A binder for this site on a phosphohistidine phosphatase from Alphaproteobacteria faces a surface of mixed chemistry. Lysines and arginines crowd one side, while glutamates, polar amides and a little exposed hydrocarbon occupy the other. These polar groups are comfortable in water, so a side chain that covers them must repay the cost of displacing it.

The target sequence is: MKYLYIIRHAKAEASTSQINDHDRKLTNKGIERAKNLNSWLKNKTPHIEGLLTSSSLRTLQTTDIICNGMIPPIKKIVDKKLYAASEENLIDYISFLDDNLTTIGIVGHQPSLQELAFILVASYAEGYDKVLNSNFSTSNAILILLNIKRWDQIAPRVGILADYFDSKIK

The starting design, a 63-residue minibinder, is: ERRREQREYFEALIKRSEHQMPRLIELASGEKDEDDREEVLRDFRSWRKYFEKVLEKFDEAIQ

A model of the two together, with the target as the first chain:
């Protein structure tokens, strides 16, 4: 069994003529919502061992907040290939992960994160059957239980959506 | 057979995109917080761009 947390970065400032998309930083509201996500993750099993993070500023800042105070510490894995990656690129990237890692998170971007979840999820834990039918907002997270032994076995419909954090409910 | 599976894959992606875009508009219409509404509208534009890309790939696949 492998475990995947899919996490959308926290709320970021809009682009301007002086600030390109890659360099948009978190808003104060985004920072506060990411702290709530950190608190939620601290009490969750399984614990995230490695956190894949897009190279954009908003995903880096989100990852730093999520990792704060985590015991044991989360390994941060930053890669620019995750910026603007398609859901197919994400699956391919995950397929090459070290099999010693059992529980991984990914901090990324819409719409590819929601498409990734849709491709992987075959069934839902009780109460979660409508989670993928709604918008996956900033600072939201889902947990997918993958019925695989190795990351290179990742494939469509091998997952169960088992947990969900909605950053706007609190 | 492989072409049928690929066409079915793209058709599913198109249907999901068509479902999401009206939902995002409905959500934006009900959102009173201006910052959260702007986020929803940004998400709508991202889904629209994705939908156009999927349509382009679908058109290529059936030629």
């Amino acid at each position: 069994m492998k475990y995947l947390y899919i996490i959308r970065h926290a709320k970021a400032e809009a682009s301007t003529s002086q600030i390109n998309d890659h360099d948009r930083k978190l808003t104060n509201k985004g920072i506060e919502r990411a702290k709530n996500l950190n608190s939620w993750l601290k009490n969750k099993t399984p614990h995230i061992e490695g956190l894949l993070t897009s190279s954009s500023l908003r995903t880096l800042q989100t990852t730093d907040i999520i990792c704060n105070g985590m015991i044991p510490p989360i390994k941060k894995i930053v890669d620019k290939k995750l910026y603007a990656a398609s859901e197919e690129n994400l699956i391919d990237y995950i397929s090459f992960l070290d099999d010693n890692l059992t529980t991984i998170g990914i901090v990324g971007h819409q719409p590819s994160l929601q498409e990734l979840a849709f491709i992987l999820v075959a069934s839902y834990a009780e109460g979660y059957d409508k989670v993928l039918n709604s918008n996956f907002s900033t600072s939201n997270a889902i947990l997918i239980l993958l019925n695989i032994k190795r990351w290179d076995q990742i494939a469509p419909r091998v997952g169960i959506l088992a947990d969900y954090f909605d950053s706007k409910i609190k | 057979e492989r072409r049928r599976e690929q066409r079915e894959y793209f058709e599913a992606l198109i249907k999901r995109s068509e479902h999401q875009m009206p939902r995002l508009i409905e959500l934006a219409s009900g959102e009173k917080d201006e910052d959260d509404r702007e986020e929803v509208l940004r998400d709508f534009r991202s889904w629209r761009k994705y939908f156009e890309k999927v349509l382009e790939k679908f058109d290529e696949a059936i030629q």

Every structure and every judgment about binding here comes from computational prediction, not measurement. Substitutions are always in the binder, and each mutant is compared with the baseline, the best design up to that point.

We begin with p.Asp36Val/p.Trp47Val, both in the binder's second helix. Asp36 forms salt bridges with target Lys11, Lys29 and Arg33 and rests against Lys168, while Trp47 lies on target Pro111, Gln114 and Glu115. The result is a large predicted loss, with no reliable placement of the binder. Valine offers neither the charge nor the broad ring, and either deficit could matter.

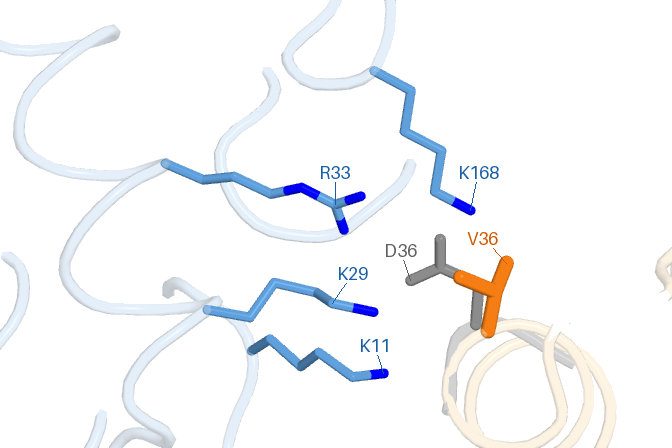
Position 36 in p.Asp36Val, overlaid on the baseline pose near target Lys11, Lys29, Arg33 and Lys168, with the old side chain gray, the new one orange and target residues blue. Throughout, dashed lines are the polar contacts of just the one model drawn; the text counts only contacts that most of the models share.

The mutant p.Asp36Gln/p.Trp47Phe changes the same salt-bridging aspartate and packing tryptophan. It is a much poorer predicted binder, and its position on the target is uncertain. Glutamine is polar but cannot form salt bridges, and phenylalanine is aromatic but cannot donate a hydrogen bond, so both are plausible culprits.

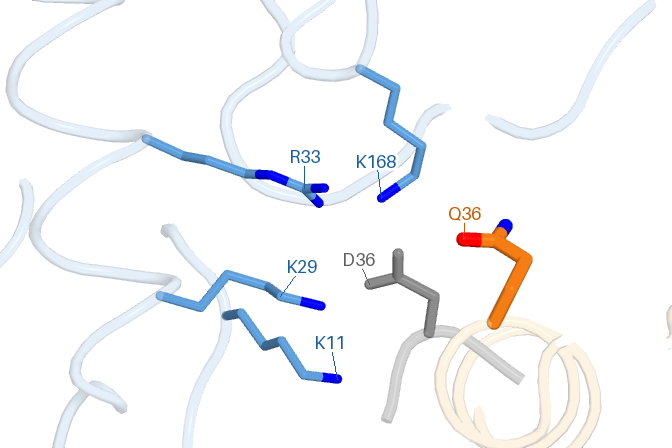
The p.Asp36Gln substitution with target Lys11, Lys29, Arg33 and Lys168.

In p.Leu27Met/p.Tyr50Trp, the first-helix leucine only grazes target Asn135, whereas the second-helix tyrosine hydrogen-bonds to target Glu87 and packs against Pro111 and Glu115. A predicted loss follows, without a dependable model of the complex. Tryptophan is bulkier and holds its donor elsewhere, which may spoil the bond to the glutamate.

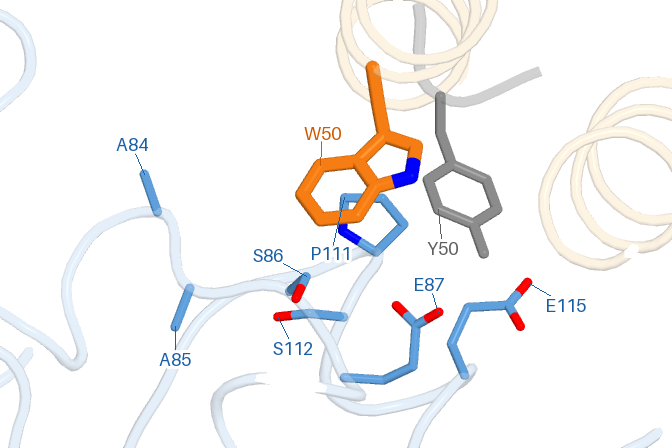
The p.Tyr50Trp substitution with target residues including Glu87, Pro111 and Glu115.

Next comes p.Arg16Phe/p.Glu39Pro. Arg16, in the first helix, pairs with target Glu115 and leans on Phe118. Glu39, in the second, pairs with target Lys11 and fits against Thr138, hydrogen-bonding to its backbone and side chain. The predicted loss is large, and no convincing arrangement emerges. Both charges disappear, and proline, lacking a backbone NH, may also distort the helix.

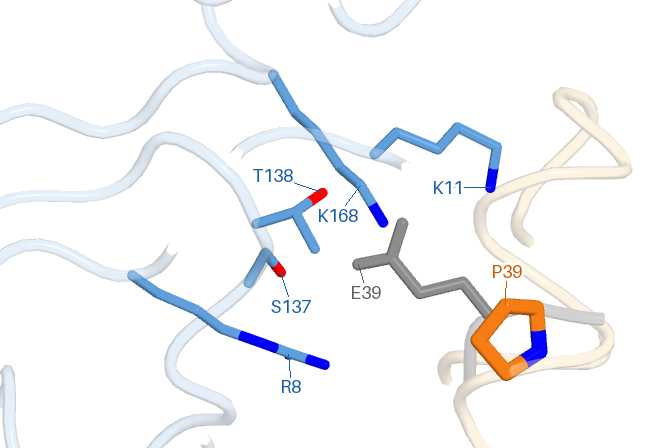
The p.Glu39Pro substitution overlaid on the baseline pose, near target Arg8, Lys11, Thr138 and Lys168.

With p.Leu27Asn/p.Asp33Trp/p.Tyr50Val, the contacts at stake are Leu27's light touch on target Asn135, a salt bridge from Asp33 in the binder's loop to target Lys29, and Tyr50's hold around target Glu87. This is a far poorer predicted binder, with no trustworthy docking. Losing the loop's charge or the tyrosine's reach could each account for it.

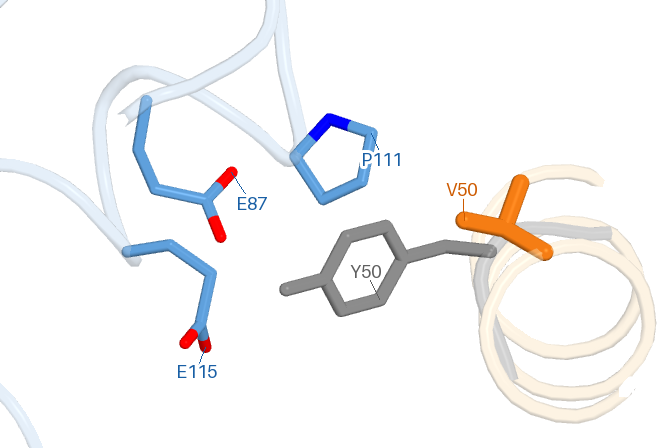
The p.Tyr50Val substitution overlaid on the baseline pose, near target Glu87, Pro111 and Glu115.

The pair p.Arg42Glu/p.Tyr50Phe reverses a second-helix charge lying close to the like-charged target Arg24, and removes the hydroxyl that bonds to target Glu87. It gives a predicted loss and leaves the binding mode unresolved. Since the reversal should relieve repulsion, suspicion falls on the missing hydroxyl.

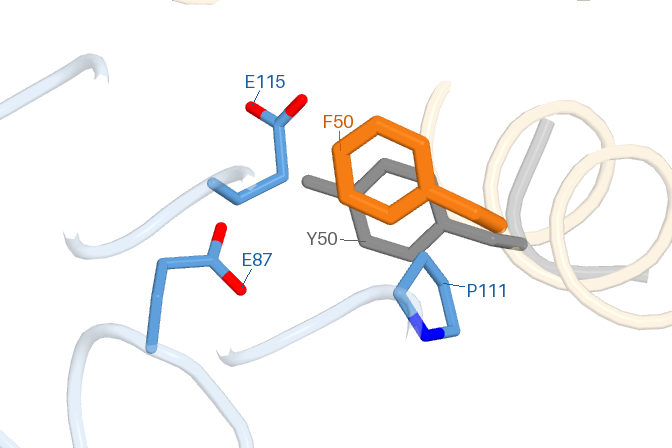
The p.Tyr50Phe substitution overlaid on the baseline pose, near target Glu87, Pro111 and Glu115.

Now consider p.Leu24Ile/p.Leu27Ala/p.Glu39Lys. Leu24 packs against target Asn135, Leu27 brushes it, and Glu39 links target Lys11 and Thr138. A large predicted loss results, with no credible complex. Placing lysine among the target's positive charges is the likeliest cause, although the leucine substitutions may contribute.

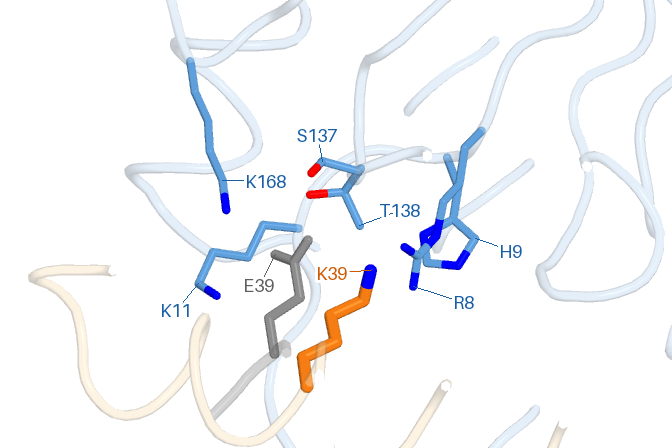
The p.Glu39Lys substitution overlaid on the baseline pose, near target Arg8, Lys11, Thr138 and Lys168.

In p.Arg42Glu/p.Ser46Leu, the arginine beside target Arg24 changes again, along with a serine one helical turn away that just reaches target Pro111. This mutant is a better predicted binder and becomes the baseline. Glu42 lightly touches target Ser15, and Leu46 skims target Arg8, Gln110 and Pro111. Such faint contacts explain little, but relief of repulsion and leucine's preference for helices may both help. Glu42's presence here also strengthens the suspicion that Phe50 caused the earlier loss.

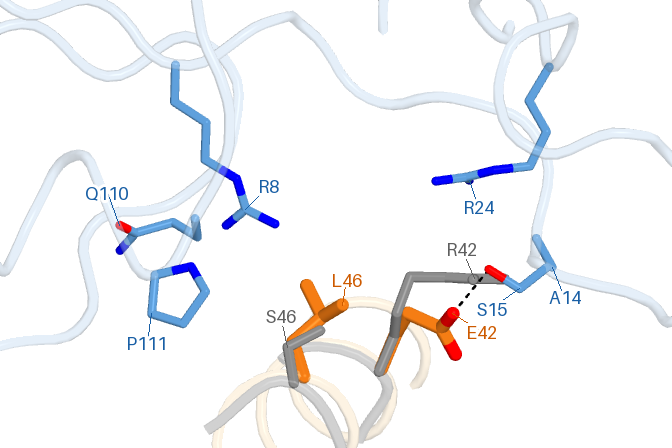
The p.Arg42Glu/p.Ser46Leu substitutions with target Arg8, Ser15, Arg24, Gln110 and Pro111.

Against this baseline, p.Arg16Tyr/p.Val40Gln/p.Trp47Phe replaces the arginine paired with target Glu115, a second-helix valine at the edge of target Lys168, and the tryptophan over target Pro111. It is a much poorer predicted binder, whose placement cannot be trusted. Tyrosine cannot reproduce the salt bridge, and phenylalanine covers less surface than tryptophan without adding a polar group. Neither explanation is tested alone.

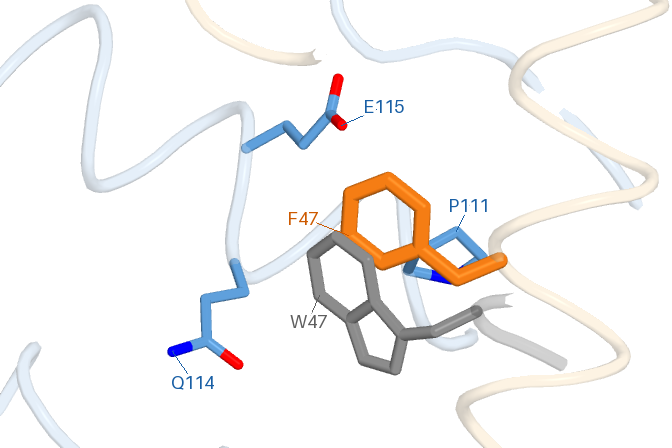
The p.Trp47Phe substitution with target Pro111, Gln114 and Glu115.

The mutant p.Val40Tyr/p.Trp47Tyr also alters the valine near target Lys168 and the tryptophan on target Pro111, Gln114 and Glu115. Predicted binding is essentially unchanged, so the baseline stays. Tyr40 lies against target Asn135 and Lys168, and Tyr47 packs on target Pro111 and hydrogen-bonds to Gln114. Meanwhile, target Lys11 loses a hydrogen bond involving the backbone at binder Asp35 and its salt bridge with binder Glu39. The new contacts and the lost ones may cancel.

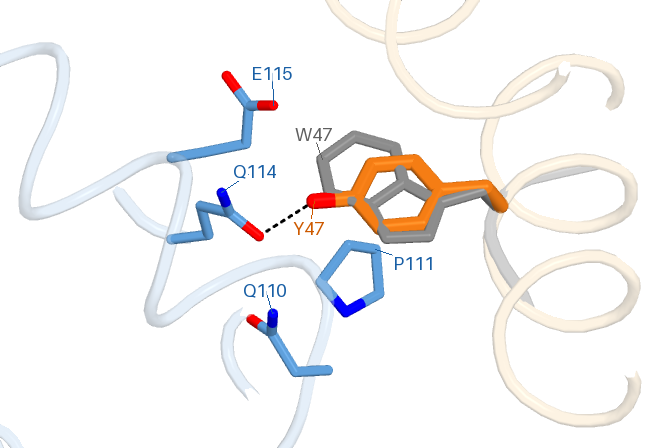
The p.Trp47Tyr substitution with target Gln110, Pro111, Gln114 and Glu115.

For p.Arg23Gln/p.Asp33Asn/p.Glu39Ile, note that Arg23, in the first helix, lies against target Asn133 and bonds to its backbone, while Asp33 pairs with target Lys29. In this baseline, Glu39 reaches target Arg8, Lys11 and Lys168 as well as Thr138. The outcome is a large predicted loss, with no well-defined complex. Stripping acids from beside a basic patch is probably costly, and isoleucine cannot replace the side-chain hydrogen bonds of Glu39.

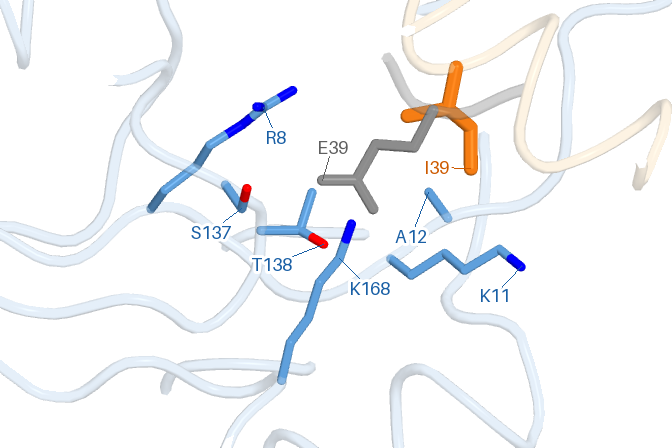
The p.Glu39Ile substitution with target Arg8, Lys11, Thr138 and Lys168.

In p.Gln20Asn/p.Glu39Pro, the first-helix glutamine has only glancing contact with target Gln114, Asn133 and Ser134, while Glu39 sits between target Thr138 and the basic side chains. The mutant is a far poorer predicted binder and finds no convincing position. Proline now accompanies a mild substitution, which suggests that the damage lies mainly at position 39.

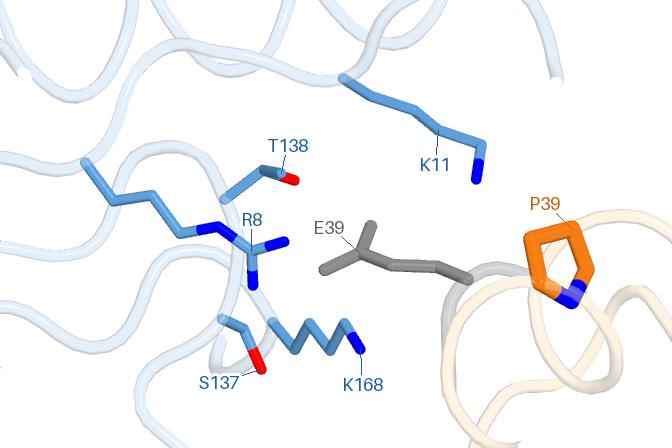
The p.Glu39Pro substitution overlaid on the baseline pose, near target Arg8, Lys11, Thr138 and Lys168.

Next, p.Asp36Glu/p.Glu42Met lengthens the acid paired with target Lys29 and Arg33, and replaces the glutamate that grazes target Ser15. The predicted loss is large, and the bound arrangement is uncertain. Position 36 may need aspartate's short reach as well as its charge, or the negative charge at position 42 may matter more than its slight contact suggests.

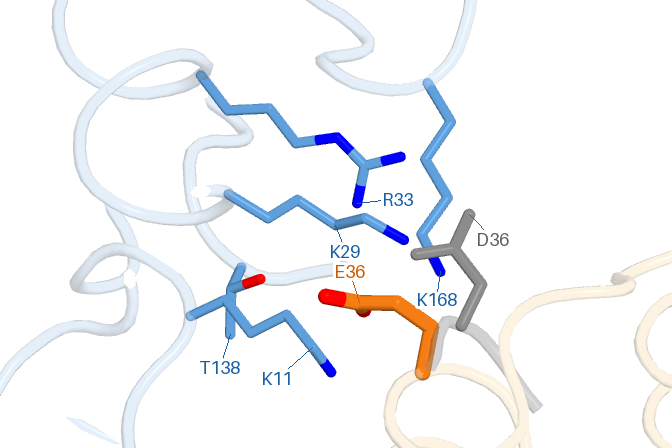
The p.Asp36Glu substitution overlaid on the baseline pose, near target Lys11, Lys29, Arg33 and Lys168.

The combination p.Ala12Thr/p.Arg23Leu/p.Trp47Tyr changes a first-helix alanine with no lasting target contact, the arginine bonded to the backbone of target Asn133, and the tryptophan over target Pro111. It yields a predicted gain, and all three substitutions enter the baseline. Thr12 makes no consistent contact either, Leu23 settles against target Ser134, and Tyr47 packs on target Pro111 and Glu115 while hydrogen-bonding to the latter. Elsewhere, binder Gln20 bonds to the backbone of target Ser134, binder Glu31 pairs with target Lys168, and binder Asp35 rests on target Lys11. A ring with a hydrogen-bond donor seems to suit position 47, but Tyr47 also appeared without a gain, so it cannot take sole credit.

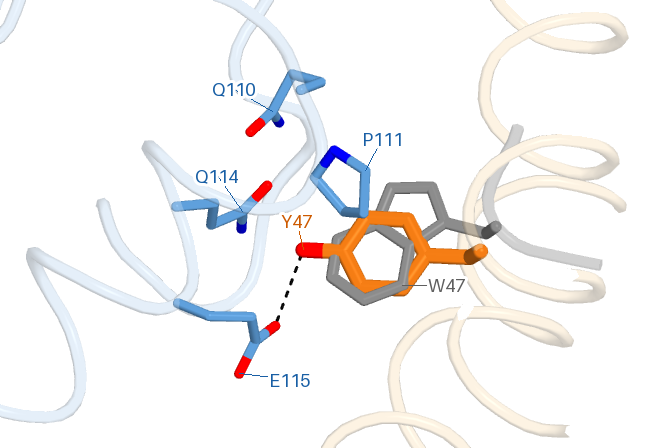
The p.Trp47Tyr substitution with target Gln110, Pro111, Gln114 and Glu115.

With p.Glu31Lys/p.Asp36Asn, we change the loop glutamate now paired with target Lys168 and the aspartate paired with target Lys29 and Arg33. This makes a much poorer predicted binder, with no reliable docking. Asparagine keeps roughly the shape of aspartate without its charge, and lysine turns an attraction into a likely repulsion. Both plausibly work against the basic patch.

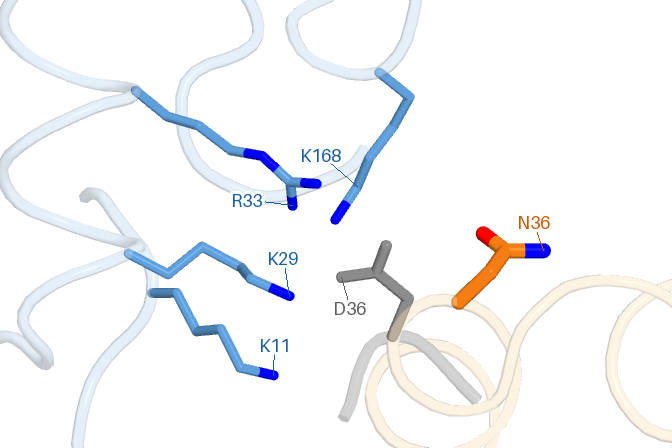
The p.Asp36Asn substitution with target Lys11, Lys29, Arg33 and Lys168.

The pair p.Leu24Asn/p.Val40Tyr concerns target Asn135, which Leu24 packs against and Val40 only brushes. A predicted gain makes this mutant the baseline. Asn24 keeps a light touch, while Tyr40 spreads across target Asn135 and Lys168. Binder Arg16 gains hydrogen bonds to target Asn133 and the backbone of Leu132, and binder His19 bonds to the backbone of target Asn133. The bonds from binder Gln20 to target Ser134, Glu31 to target Lys168 and Asp35 to target Lys11 are lost. Perhaps the smaller residue makes room for the ring and lets the first helix resettle. Tyr40 brought no gain in its earlier setting, so its value may depend on its companions.

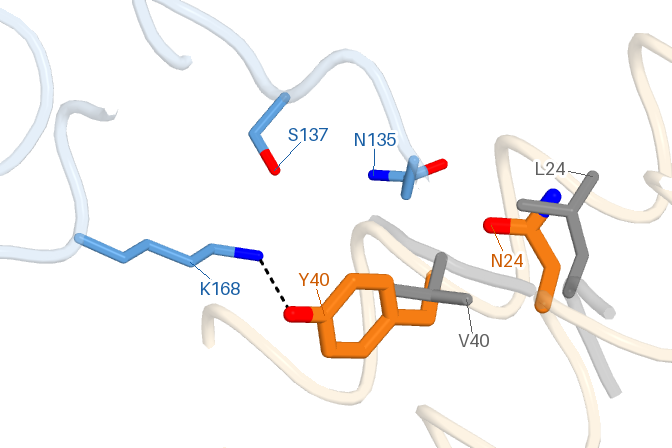
The p.Leu24Asn/p.Val40Tyr substitutions with target Asn135, Ser137 and Lys168.

In p.Asp36Tyr/p.Glu39Asn, the aspartate now pairs with target Arg33 and rests on Lys168, and the glutamate pairs with target Arg8 while bonding to Thr138. The mutant shows a large predicted loss and no dependable binding mode. Both replacements can hydrogen-bond, but neither is charged, which again suggests that polarity alone is insufficient here.

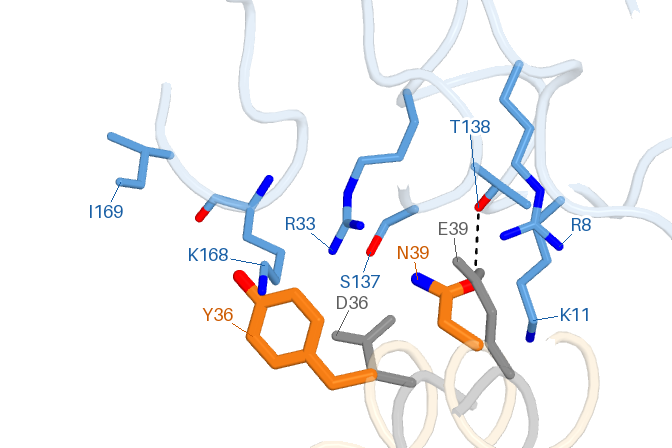
The p.Asp36Tyr/p.Glu39Asn substitutions with target Arg8, Lys11, Arg33, Thr138 and Lys168.

The best design therefore carries p.Ala12Thr/p.Arg23Leu/p.Leu24Asn/p.Val40Tyr/p.Arg42Glu/p.Ser46Leu/p.Trp47Tyr. It is a far better predicted binder than the start, and its interface is modelled with confidence.

Its sequence is: ERRREQREYFETLIKRSEHQMPLNIELASGEKDEDDREEYLEDFRLYRKYFEKVLEKFDEAIQ

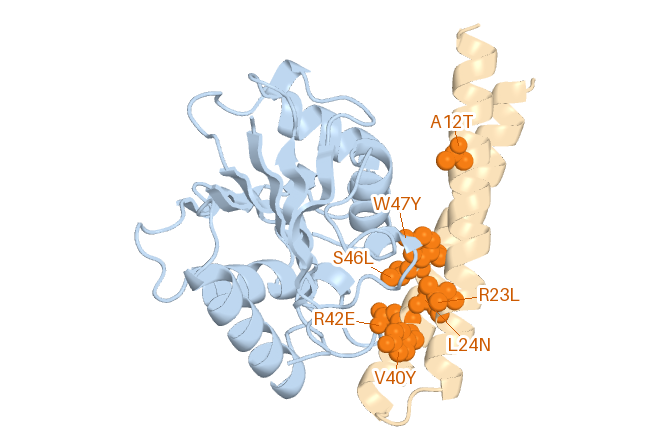
The final complex, with the target pale blue, the binder pale orange and side chains that differ from the start shown as orange spheres.

Because substitutions always came in groups, the lessons for individual positions remain inferences. Facing the target's basic side, the predictions favor acids. In the final model, binder Asp36 pairs with target Arg33, and binder Glu39 pairs with target Arg8 and bonds to Thr138; every mutant replacing either gives a large predicted loss. Around them, binder Asp33 and Asp35 meet target Lys29, Glu38 meets target Lys11, Glu42 meets target Arg24, and Asp43 meets target Arg8.

On the other side, the predictions favor rings that also donate hydrogen bonds. Binder Tyr47 and Tyr50 cover target Pro111, the former bonding to target Gln114 and Glu115 and the latter to target Glu87. Binder Arg16 supplies a positive charge for target Glu115 and, with His19, bonds to the loop around target Asn133. Between these regions, the predictions favor packing from binder Leu23 on target Ser134, Leu46 on target Gln110, and Tyr40 on target Asn135 and Lys168, with the smaller Asn24 nearby. They argue against neutralizing or reversing the central acids, putting proline in the second helix, trading Arg16 for a ring, replacing Tyr50, or using valine or phenylalanine at position 47.